Replacements in a minibinder against a pyridoxamine 5'-phosphate oxidase N-terminal domain-containing protein

The target was a pyridoxamine 5'-phosphate oxidase N-terminal domain-containing protein from Alphaproteobacteria.

Target sequence: MQAEEHQAIKSYYRDYLKDVKLMQLATSKDNQPWLCNVWYVADEDDNIYFISRETRRHSMEIAQNPKVSCTFHKWFERGLGEQGQALVMQGLAKKMSGTEIAKPYDLYQKRYPHLTNFQDLEDFISGQGHHFFYKITPNKIVWWDEKNFDQPRQEIDLKDR

Starting binder sequence: GSSEDETLIEEFAGMYTAEELREMLFFTQIMLQDAIAEGDEADVKEFMQEIESIAKMLEIVER

The two are predicted to dock like this:
């Protein structure tokens, strides 16, 4: 079944996300795309989370247009057919509020322990702090994987998740 | 104090590899420059502090 093929692909890129900490995030306003770099965490359902002030350009663009793309890859010293892997996602981004923030907060503390003290969970939940969690819910994944596939480009439509 | 800060930095340094710290240092510098270009003085201050911490952790890991 298509779901079983997708589960194998998901297993590979989920392992990849454990190693790659930096995400390139594409936002847009008025047909003008923008790219930025953010630290992120991922949950078991492939939702992506990051922290930003709502006054940053990418945050203001998300507030007006939730459609985003993002990419994840690590650099290879040579790069030339070295069994490279890379991940691209398309999805919708949203500023989070309320108790659902507890989950990405915990993931963030585990992945970036040196950043644990800049804003308390209660301030995130109540919206009283200057930083906010944003959630990206992916609706399409493109996994490029030269290690595990003869046809490296693998695509999953996540629309109904 | 300063001795408490050094203890925390050493604890955090033990949670990363040197390669991870070098990548964090490089990309946090990029994030700092983006914040400068946007005029976000609060993020500039926070990224500068983060860079200092990462550099100290890297120094510990590589000694």
């Amino acid at each position: 079944m298509q779901a079983e093929e997708h589960q194998a692909i998901k297993s590979y890129y989920r392992d990849y996300l454990k190693d790659v900490k930096l995400m390139q995030l594409a936002t847009s306003k008025d047909n003008q795309p923008w790219l930025c770099n953010v630290w992120y965490v991922a949950d078991e359902d492939d939702n992506i989370y990051f922290i930003s002030r709502e006054t940053r350009r990418h945050s203001m663009e998300i507030a007006q247009n939730p459609k985003v793309s993002c990419t994840f890859h690590k650099w290879f010293e040579r790069g030339l057919g070295e069994q490279g892997q890379a991940l691209v996602m398309q999805g919708l981004a949203k500023k989070m509020s309320g108790t659902e923030i507890a989950k990405p907060y915990d993931l963030y503390q585990k992945r970036y322990p040196h950043l644990t003290n800049f804003q308390d969970l209660e301030d995130f939940i109540s919206g009283q702090g200057h930083h906010f969690f944003y959630k990206i819910t992916p609706n399409k994944i493109v996994w490029w994987d030269e290690k595990n596939f003869d046809q490296p480009r693998q695509e999953i439509d996540l629309k109904d998740r | 104090g300063s001795s408490e800060d050094e203890t925390l930095i050493e604890e955090f340094a033990g949670m990363y590899t040197a390669e991870e710290l070098r990548e964090m240092l490089f990309f946090t510098q990029i994030m700092l420059q983006d914040a400068i270009a946007e005029g976000d003085e609060a993020d500039v201050k926070e990224f500068m502090q983060e860079i200092e911490s990462i550099a100290k952790m890297l120094e510990i890991v590589e000694r």

All structures and effects on binding were computed predictions, not measurements.

The first design made the replacement E38A in the starting binder, which served as the template. Glu38, in helix 2, had formed a salt bridge with the target's Arg56 and lain against its Arg57, hydrogen bonding to that residue's backbone. With E38A, predicted binding went down, and the template was kept. Ala38 held no steady contact. A methyl group can neither pair with a charge nor accept a hydrogen bond, which probably explained the loss beside these arginines.

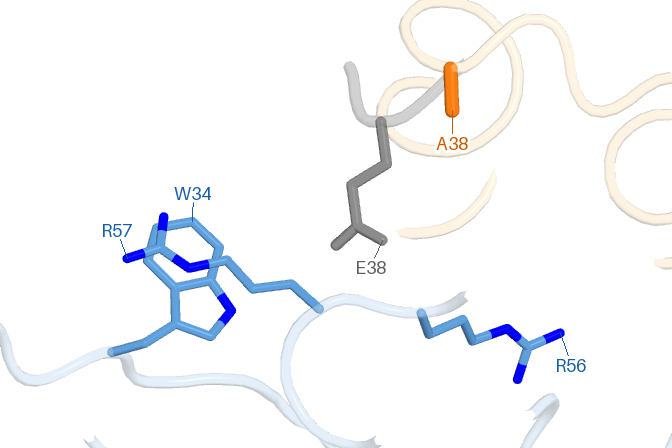
E38A near the target's Trp34, Arg56 and Arg57, with the old side chain in gray, the new one in orange and target residues in blue. Throughout, dashed lines are the polar contacts of just the one model drawn; a bond that most other predictions lack is treated as absent in the text.

Y16L+E50L changed a loop and helix 3. Tyr16 had rested on the target's Pro113 and His114, hydrogen bonding to the latter, and Glu50 had touched the target's Leu115. The pair probably left the binder holding the target far less tightly, according to the prediction, and was dropped. The binder could not be placed reliably, so no new contacts could be read. Losing the tyrosine's ring and hydroxyl was a plausible cause, but the replacements could not be separated.

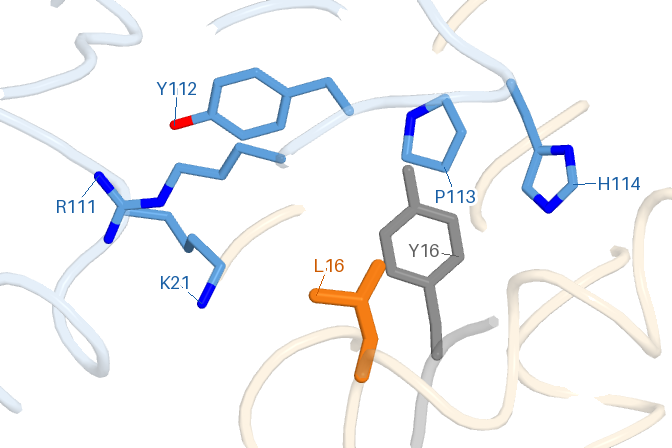
Y16L with the target's Lys21 and Arg111 through His114.

In M15Q+E50A, the residues replaced were Met15 of helix 1, which lay on the target's Pro113, and Glu50, next to the target's Leu115. Following this change, the modelled complex was less stable, so the template stood. Neither new residue kept a steady contact, and the binder's Met24 left the target's His114. A more polar residue at one position and a shorter one at the other may have left this target loop poorly covered.

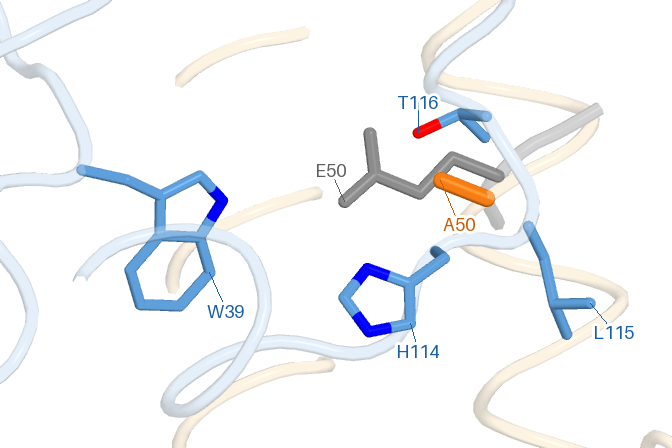
E50A with the target's Trp39, His114, Leu115 and Thr116.

F12Y+D40Q altered opposite ends of the interface. Phe12, in helix 1, had packed against the target's Pro113 and His114, and Asp40, in the loop after helix 2, against the target's Arg56. This design's predicted binding was stronger than the template's, and it became the new template. Tyr12 kept the same partners. Gln40 stayed on Arg56 and also reached the target's Thr55, hydrogen bonding to its side chain and backbone. The longer amide offered the more visible explanation, although neither replacement was tested alone.

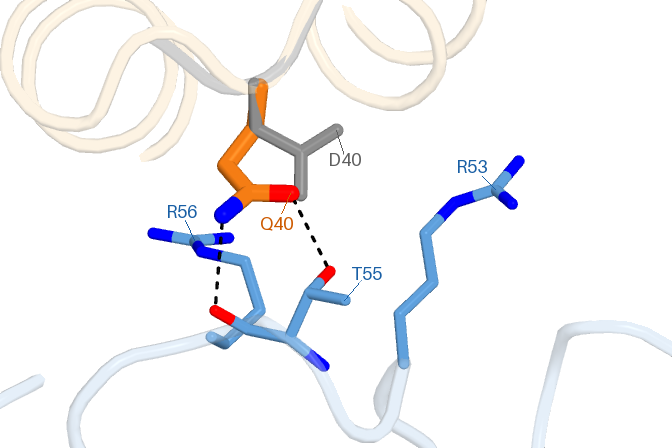
D40Q with the target's Arg53, Thr55 and Arg56.

Next came Q40K+D43E. Gln40 had engaged the target's Thr55 and Arg56, while Asp43, in helix 3, had formed salt bridges with the target's Arg53 and Arg56. Predicted binding fell sharply, and the pair was discarded. Lys40 retained only the bond to the Thr55 backbone. Glu43 touched both arginines but bridged to neither, despite keeping the negative charge. The extra carbon may have misplaced the carboxylate, and lysine may have been repelled by the arginines.

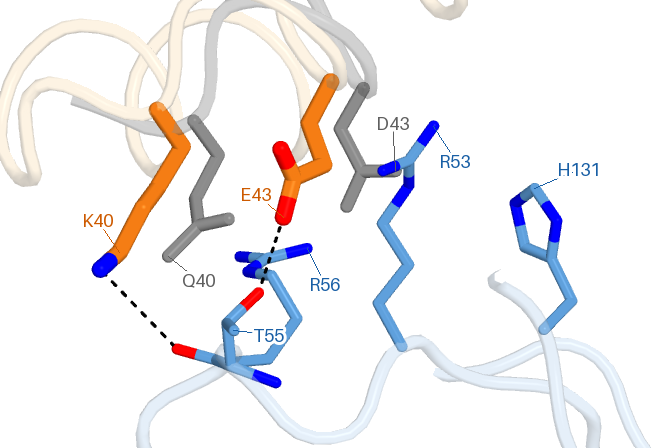
Q40K+D43E with the target's Arg53, Thr55, Arg56 and His131.

M24F+F27L changed the face of helix 2. Met24 had contacted the target's Trp39 and His114, and Phe27 the target's Leu22 and Trp39. The binder was expected to hold the target less tightly, and the template remained. Both new residues kept the old partners, with Phe24 adding the target's Lys21 and Tyr112, and Leu27 adding its Asn37, which the binder's Met31 lost. These broader contacts did not explain the decline.

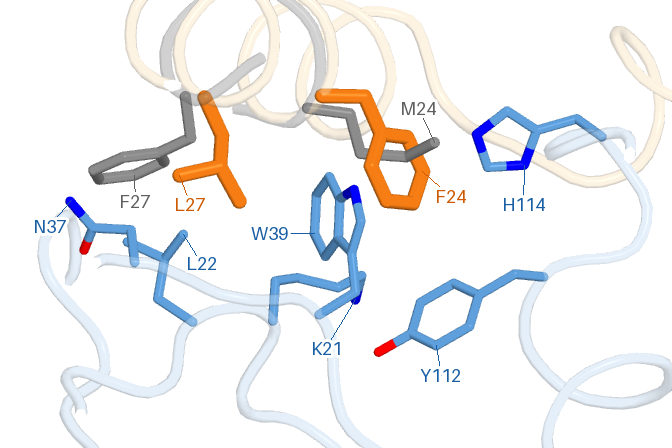
M24F+F27L with the target's Lys21, Leu22, Asn37, Trp39, Tyr112 and His114.

Y12F+D43R replaced Tyr12, which sat on the target's Pro113 and His114, and Asp43, the partner of the target's Arg53 and Arg56. The computed complex was much less stable, and the design was set aside. No dependable binding arrangement emerged. Since phenylalanine had already been accommodated at position 12 in the starting binder, the likelier cause was a long, positive side chain facing the target's arginines.

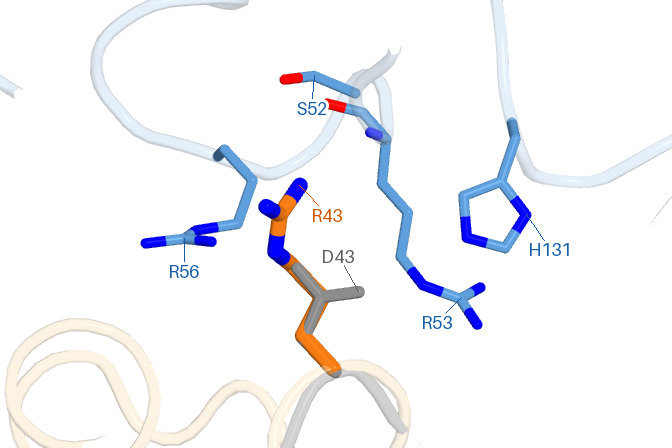
D43R, overlaid on the template's pose, with the target's Ser52, Arg53, Arg56 and His131.

F27H was tried alone. Phe27 had packed against Leu22 and Trp39 on the target's strands. Binding was predicted to be stronger than the template's, and F27H was carried forward. His27 preserved both contacts and added a hydrogen bond to Trp39, while the binder's Ile30 took over from Met31 against the target's Asn37. Histidine probably suited this spot because it combines a flat ring with nitrogens that can hydrogen bond.

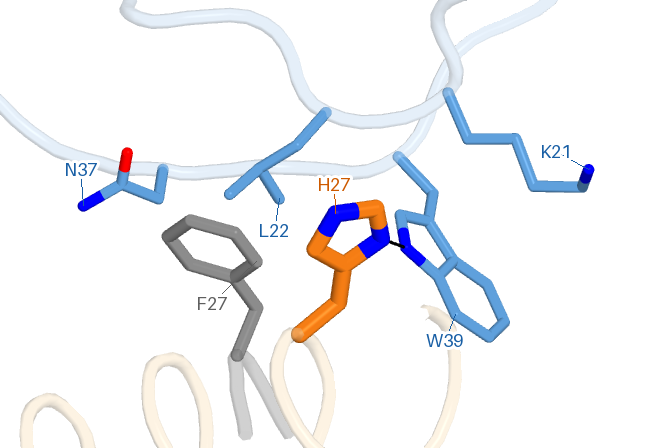
F27H with the target's Lys21, Leu22, Asn37 and Trp39.

M15H replaced the methionine lying on the target's Pro113. Predicted binding went down, and the template was unchanged. His15 still touched Pro113, but the binder's His27 lost its hydrogen bond to the target's Trp39, and the binder's Ile30 left the target's Asn37. The local contact gave no explanation, so the cost may have come from a shift in how this particular design sat.

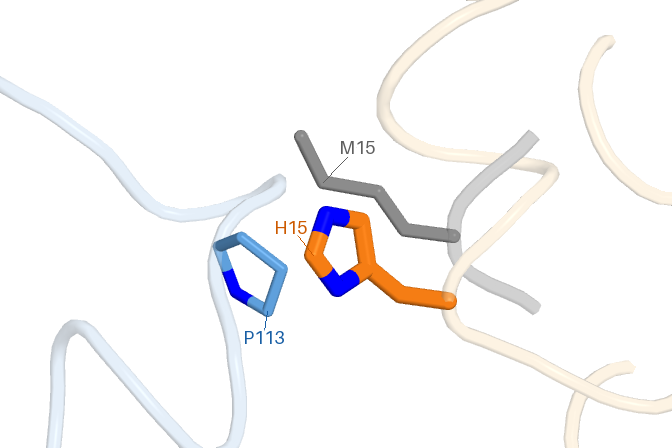
M15H with the target's Pro113.

S2K+Q29K changed Ser2, at the binder's N-terminus, and Gln29, in helix 2, neither of which had steadily touched the target. The model left this binder holding on far less tightly, and the pair was dropped. The lysines made no steady contacts either, and the hydrogen bond from the binder's His27 to the target's Trp39 disappeared. Added positive charge may have been unfavorable near an arginine-bearing site, but the contacts did not account for so large an effect.

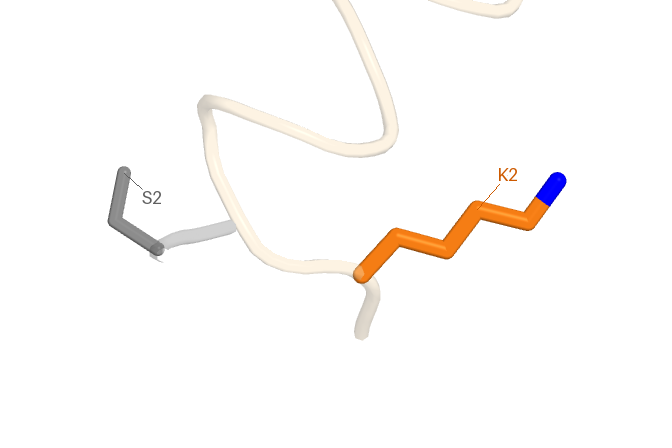
S2K, with the old binder overlaid on the new pose and no target residue near enough to draw.

Y16M+Q40H changed both connecting loops. Tyr16 had packed on the target's Pro113 and hydrogen bonded to its His114, and Gln40 had engaged the target's Thr55 and Arg56. The complex was predicted to be less stable, so the template stayed. Met16 touched only Pro113. His40 added contact with the target's Arg53 and still bonded to Thr55, though no longer to its backbone. Either lost hydrogen bond could have contributed.

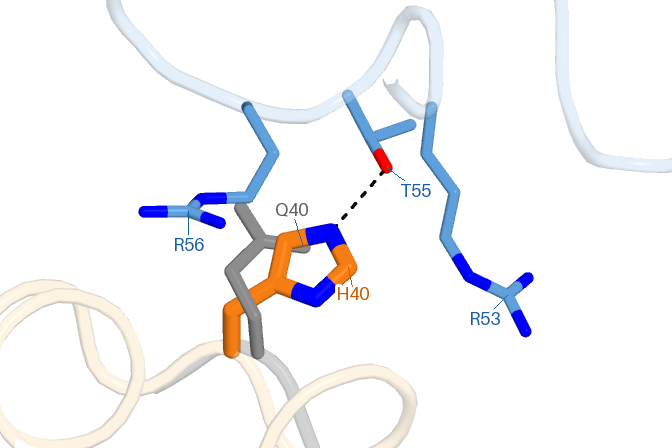
Q40H with the target's Arg53, Thr55 and Arg56.

E50T shortened the helix 3 residue that had rested on the target's Leu115. Its computed binding exceeded the template's, and it became the template. Thr50 only grazed the target's Trp39 and Leu115, but its neighbors rearranged. The binder's Tyr16 and Met24 exchanged the target's His114 for Leu115, and Tyr16 now hydrogen bonded to the backbone of the target's Pro113. Threonine may have let this loop settle differently against the binder. Removing the charge was no general recipe, since the designs with leucine or alanine here had fared worse, though each carried another replacement.

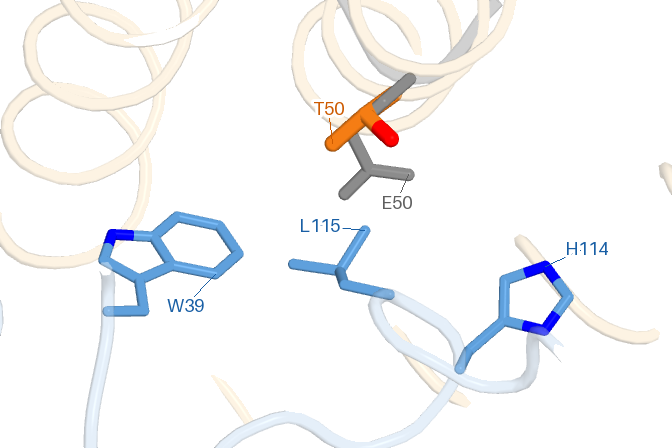
E50T with the target's Trp39, His114 and Leu115.

Y16W+M24H addressed the same region. Tyr16 had bonded to the backbone of the target's Pro113 and packed on Pro113 and Leu115, while Met24 had touched the target's Lys21, Trp39 and Leu115. Predicted binding declined, and the pair was not kept. Both new rings reached the target's Tyr112, but Trp16 lacked the backbone hydrogen bond and His24 lost Lys21. The binder's Tyr12 also came off Pro113. The tyrosine hydroxyl and the methionine's flexibility may have mattered more than added ring surface.

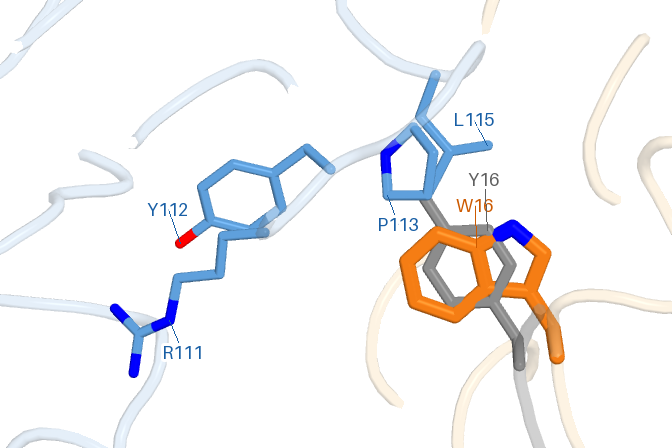
Y16W with the target's Arg111, Tyr112, Pro113 and Leu115.

D43W replaced only Asp43, with its salt bridges to the target's Arg53 and Arg56. The binder was expected to hold the target much less tightly, and the template was retained. Its placement was too uncertain to read contacts from. A bulky, neutral ring cannot form these bridges and may have crowded the site. Together with the glutamate and arginine designs, this suggested a need for both negative charge and short reach.

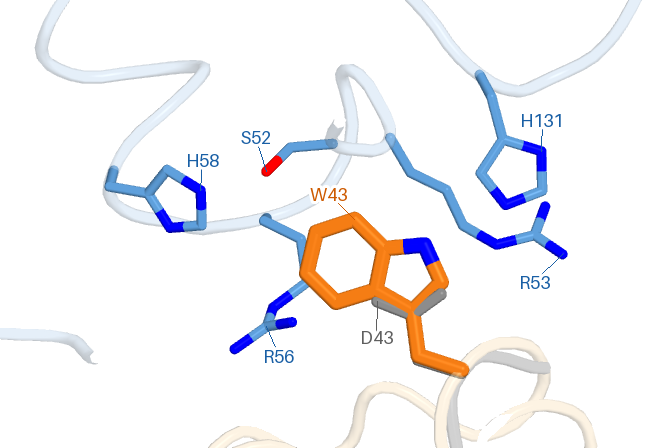
D43W, overlaid on the template's pose, with the target's Ser52, Arg53, Arg56, His58 and His131.

H27Q replaced the histidine that then touched the target's Lys21, Leu22 and Trp39 and hydrogen bonded to Trp39. Following H27Q, the modelled complex was less stable, and histidine stayed. Gln27 kept the hydrogen bond and the packing on Leu22 and Trp39, but lost Lys21. The binder's Tyr16 and Met24 also left the target's Leu115, and Tyr16 returned to bonding with the target's His114. The ring may have helped to maintain the template's seating in this design.

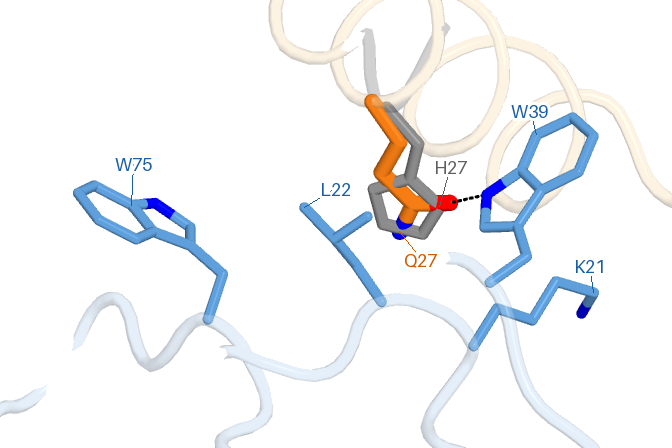
H27Q with the target's Lys21, Leu22, Trp39 and Trp75.

L8M+E38A combined changes in helices 1 and 2. Leu8 had touched the target's His114, and Glu38 had engaged the target's Arg56 and the backbone of its Arg57. Predicted binding was far weaker than the template's, and the design was discarded. Neither new residue held a steady contact, and the binder's His27 lost its bond to the target's Trp39. The earlier result with E38A alone implicated the missing carboxylate, but the share due to L8M remained unknown.

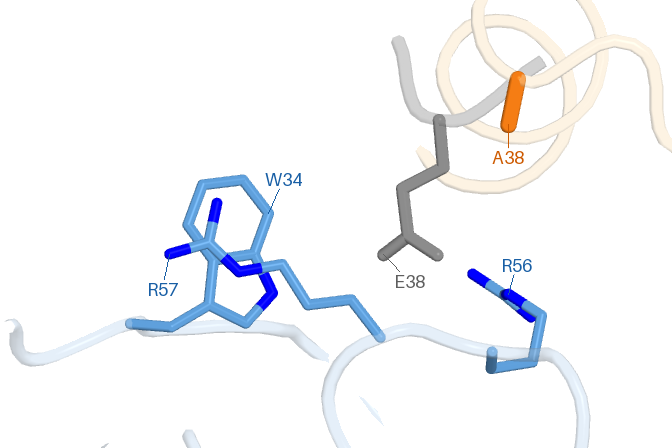
E38A with the target's Trp34, Arg56 and Arg57.

Y12F+H27Q replaced Tyr12, on the target's Pro113 and His114, and His27, on the target's Lys21, Leu22 and Trp39. Predicted binding stayed about the same, and the template was kept. Phe12 made the same contacts as tyrosine, suggesting that the hydroxyl was dispensable. Gln27 again lost Lys21 and bonded to Trp39, but this time the binder's Tyr16 and Met24 stayed on the target's Leu115. That may have been why it fared better than H27Q alone, although the contacts did not show how Y12F would cause this.

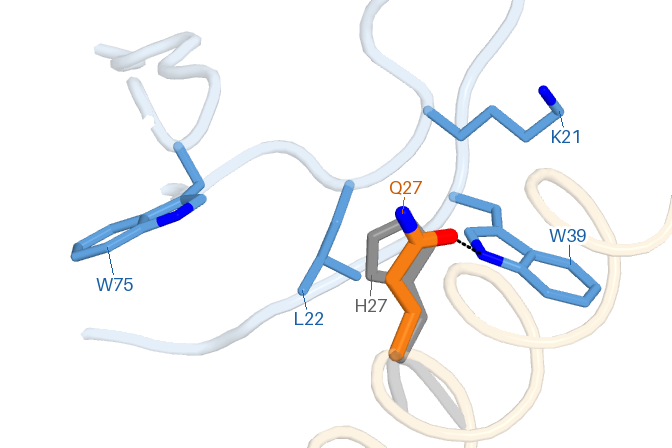
H27Q with the target's Lys21, Leu22, Trp39 and Trp75.

D34S changed an aspartate in helix 2 that had hydrogen bonded to the side chain and backbone of the target's Asn37. The prediction left the binder holding less tightly, and the replacement was dropped. Ser34 lost those bonds and only brushed the target's Arg56. Serine was probably too short to reach the strand carrying Asn37.

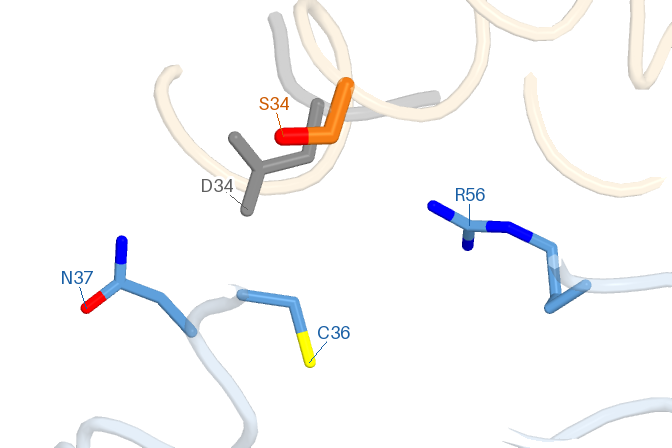
D34S with the target's Cys36, Asn37 and Arg56.

M15H+D34E replaced Met15, on the target's Pro113, and Asp34, bonded to the target's Asn37. The computed complex was more stable, and this design became the template. His15 kept the Pro113 contact. Glu34 preserved the bonds to Asn37 and also packed against the target's Cys36. Because M15H alone had been unfavorable, the longer acid was the likelier source of the gain. That comparison involved an earlier template, however, and D34E was never tested alone.

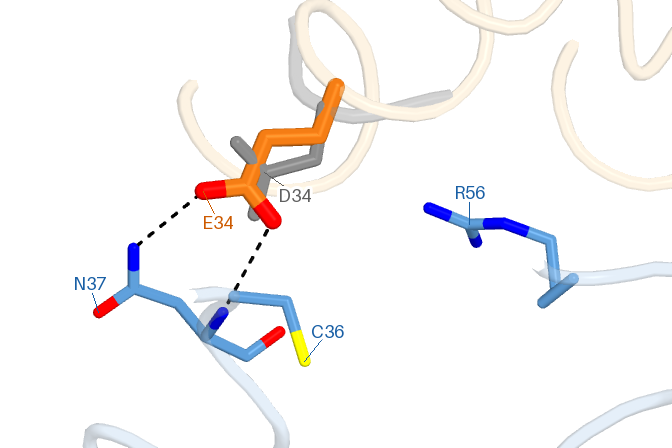
D34E with the target's Cys36, Asn37 and Arg56.

The best design overall carried F12Y+M15H+F27H+D34E+D40Q+E50T. It was predicted to bind far better than the starting binder, with a confidently modelled interface.

Final binder sequence: GSSEDETLIEEYAGHYTAEELREMLFHTQIMLQEAIAEGQEADVKEFMQTIESIAKMLEIVER

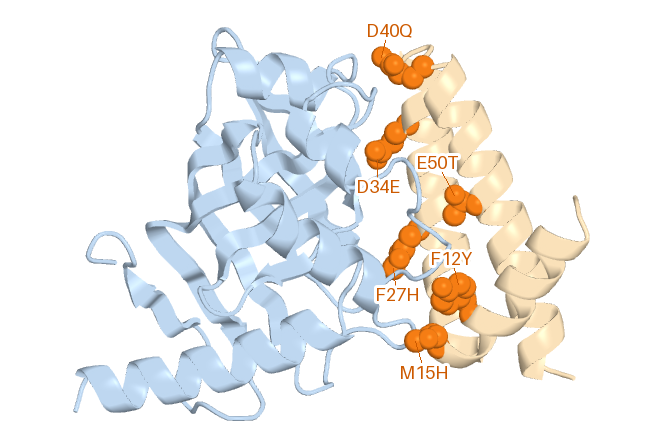
The whole final complex, with the target in pale blue, the binder in pale orange and the side chains that differ from the start as orange spheres.

Around the target's Arg53, Thr55, Arg56 and Arg57, the predictions favored acidic and polar binder residues of suitable length. These were a short aspartate at 43, glutamate at 38 and glutamine at 40, whose amide bonded to Thr55. The binder's Glu46 also paired with the target's Arg53, and its Glu20 with the target's Lys21, but neither was varied.

Along the target's strands, the predictions favored a carboxylate at binder position 34 to reach Asn37, and a residue at 27 that could both pack on and hydrogen bond to Trp39. Histidine did this best, with glutamine tolerated alongside Y12F. The binder's Met24, Ile30 and Met31 supplied nonpolar packing. Against the target's Pro113 to Leu115 loop, the favored binder residues were an aromatic at 12 and tyrosine at 16, with threonine at 50 apparently leaving room nearby. Leu8, His15, Ile54 and Met57 completed the binder's cover of this loop.

The predictions argued against replacing Asp43 and against shortening the acids at 34 or 38. Designs that added lysine or arginine, gave up Tyr16 or put a ring at 24 were also disfavored, although those changes were only ever tested in pairs.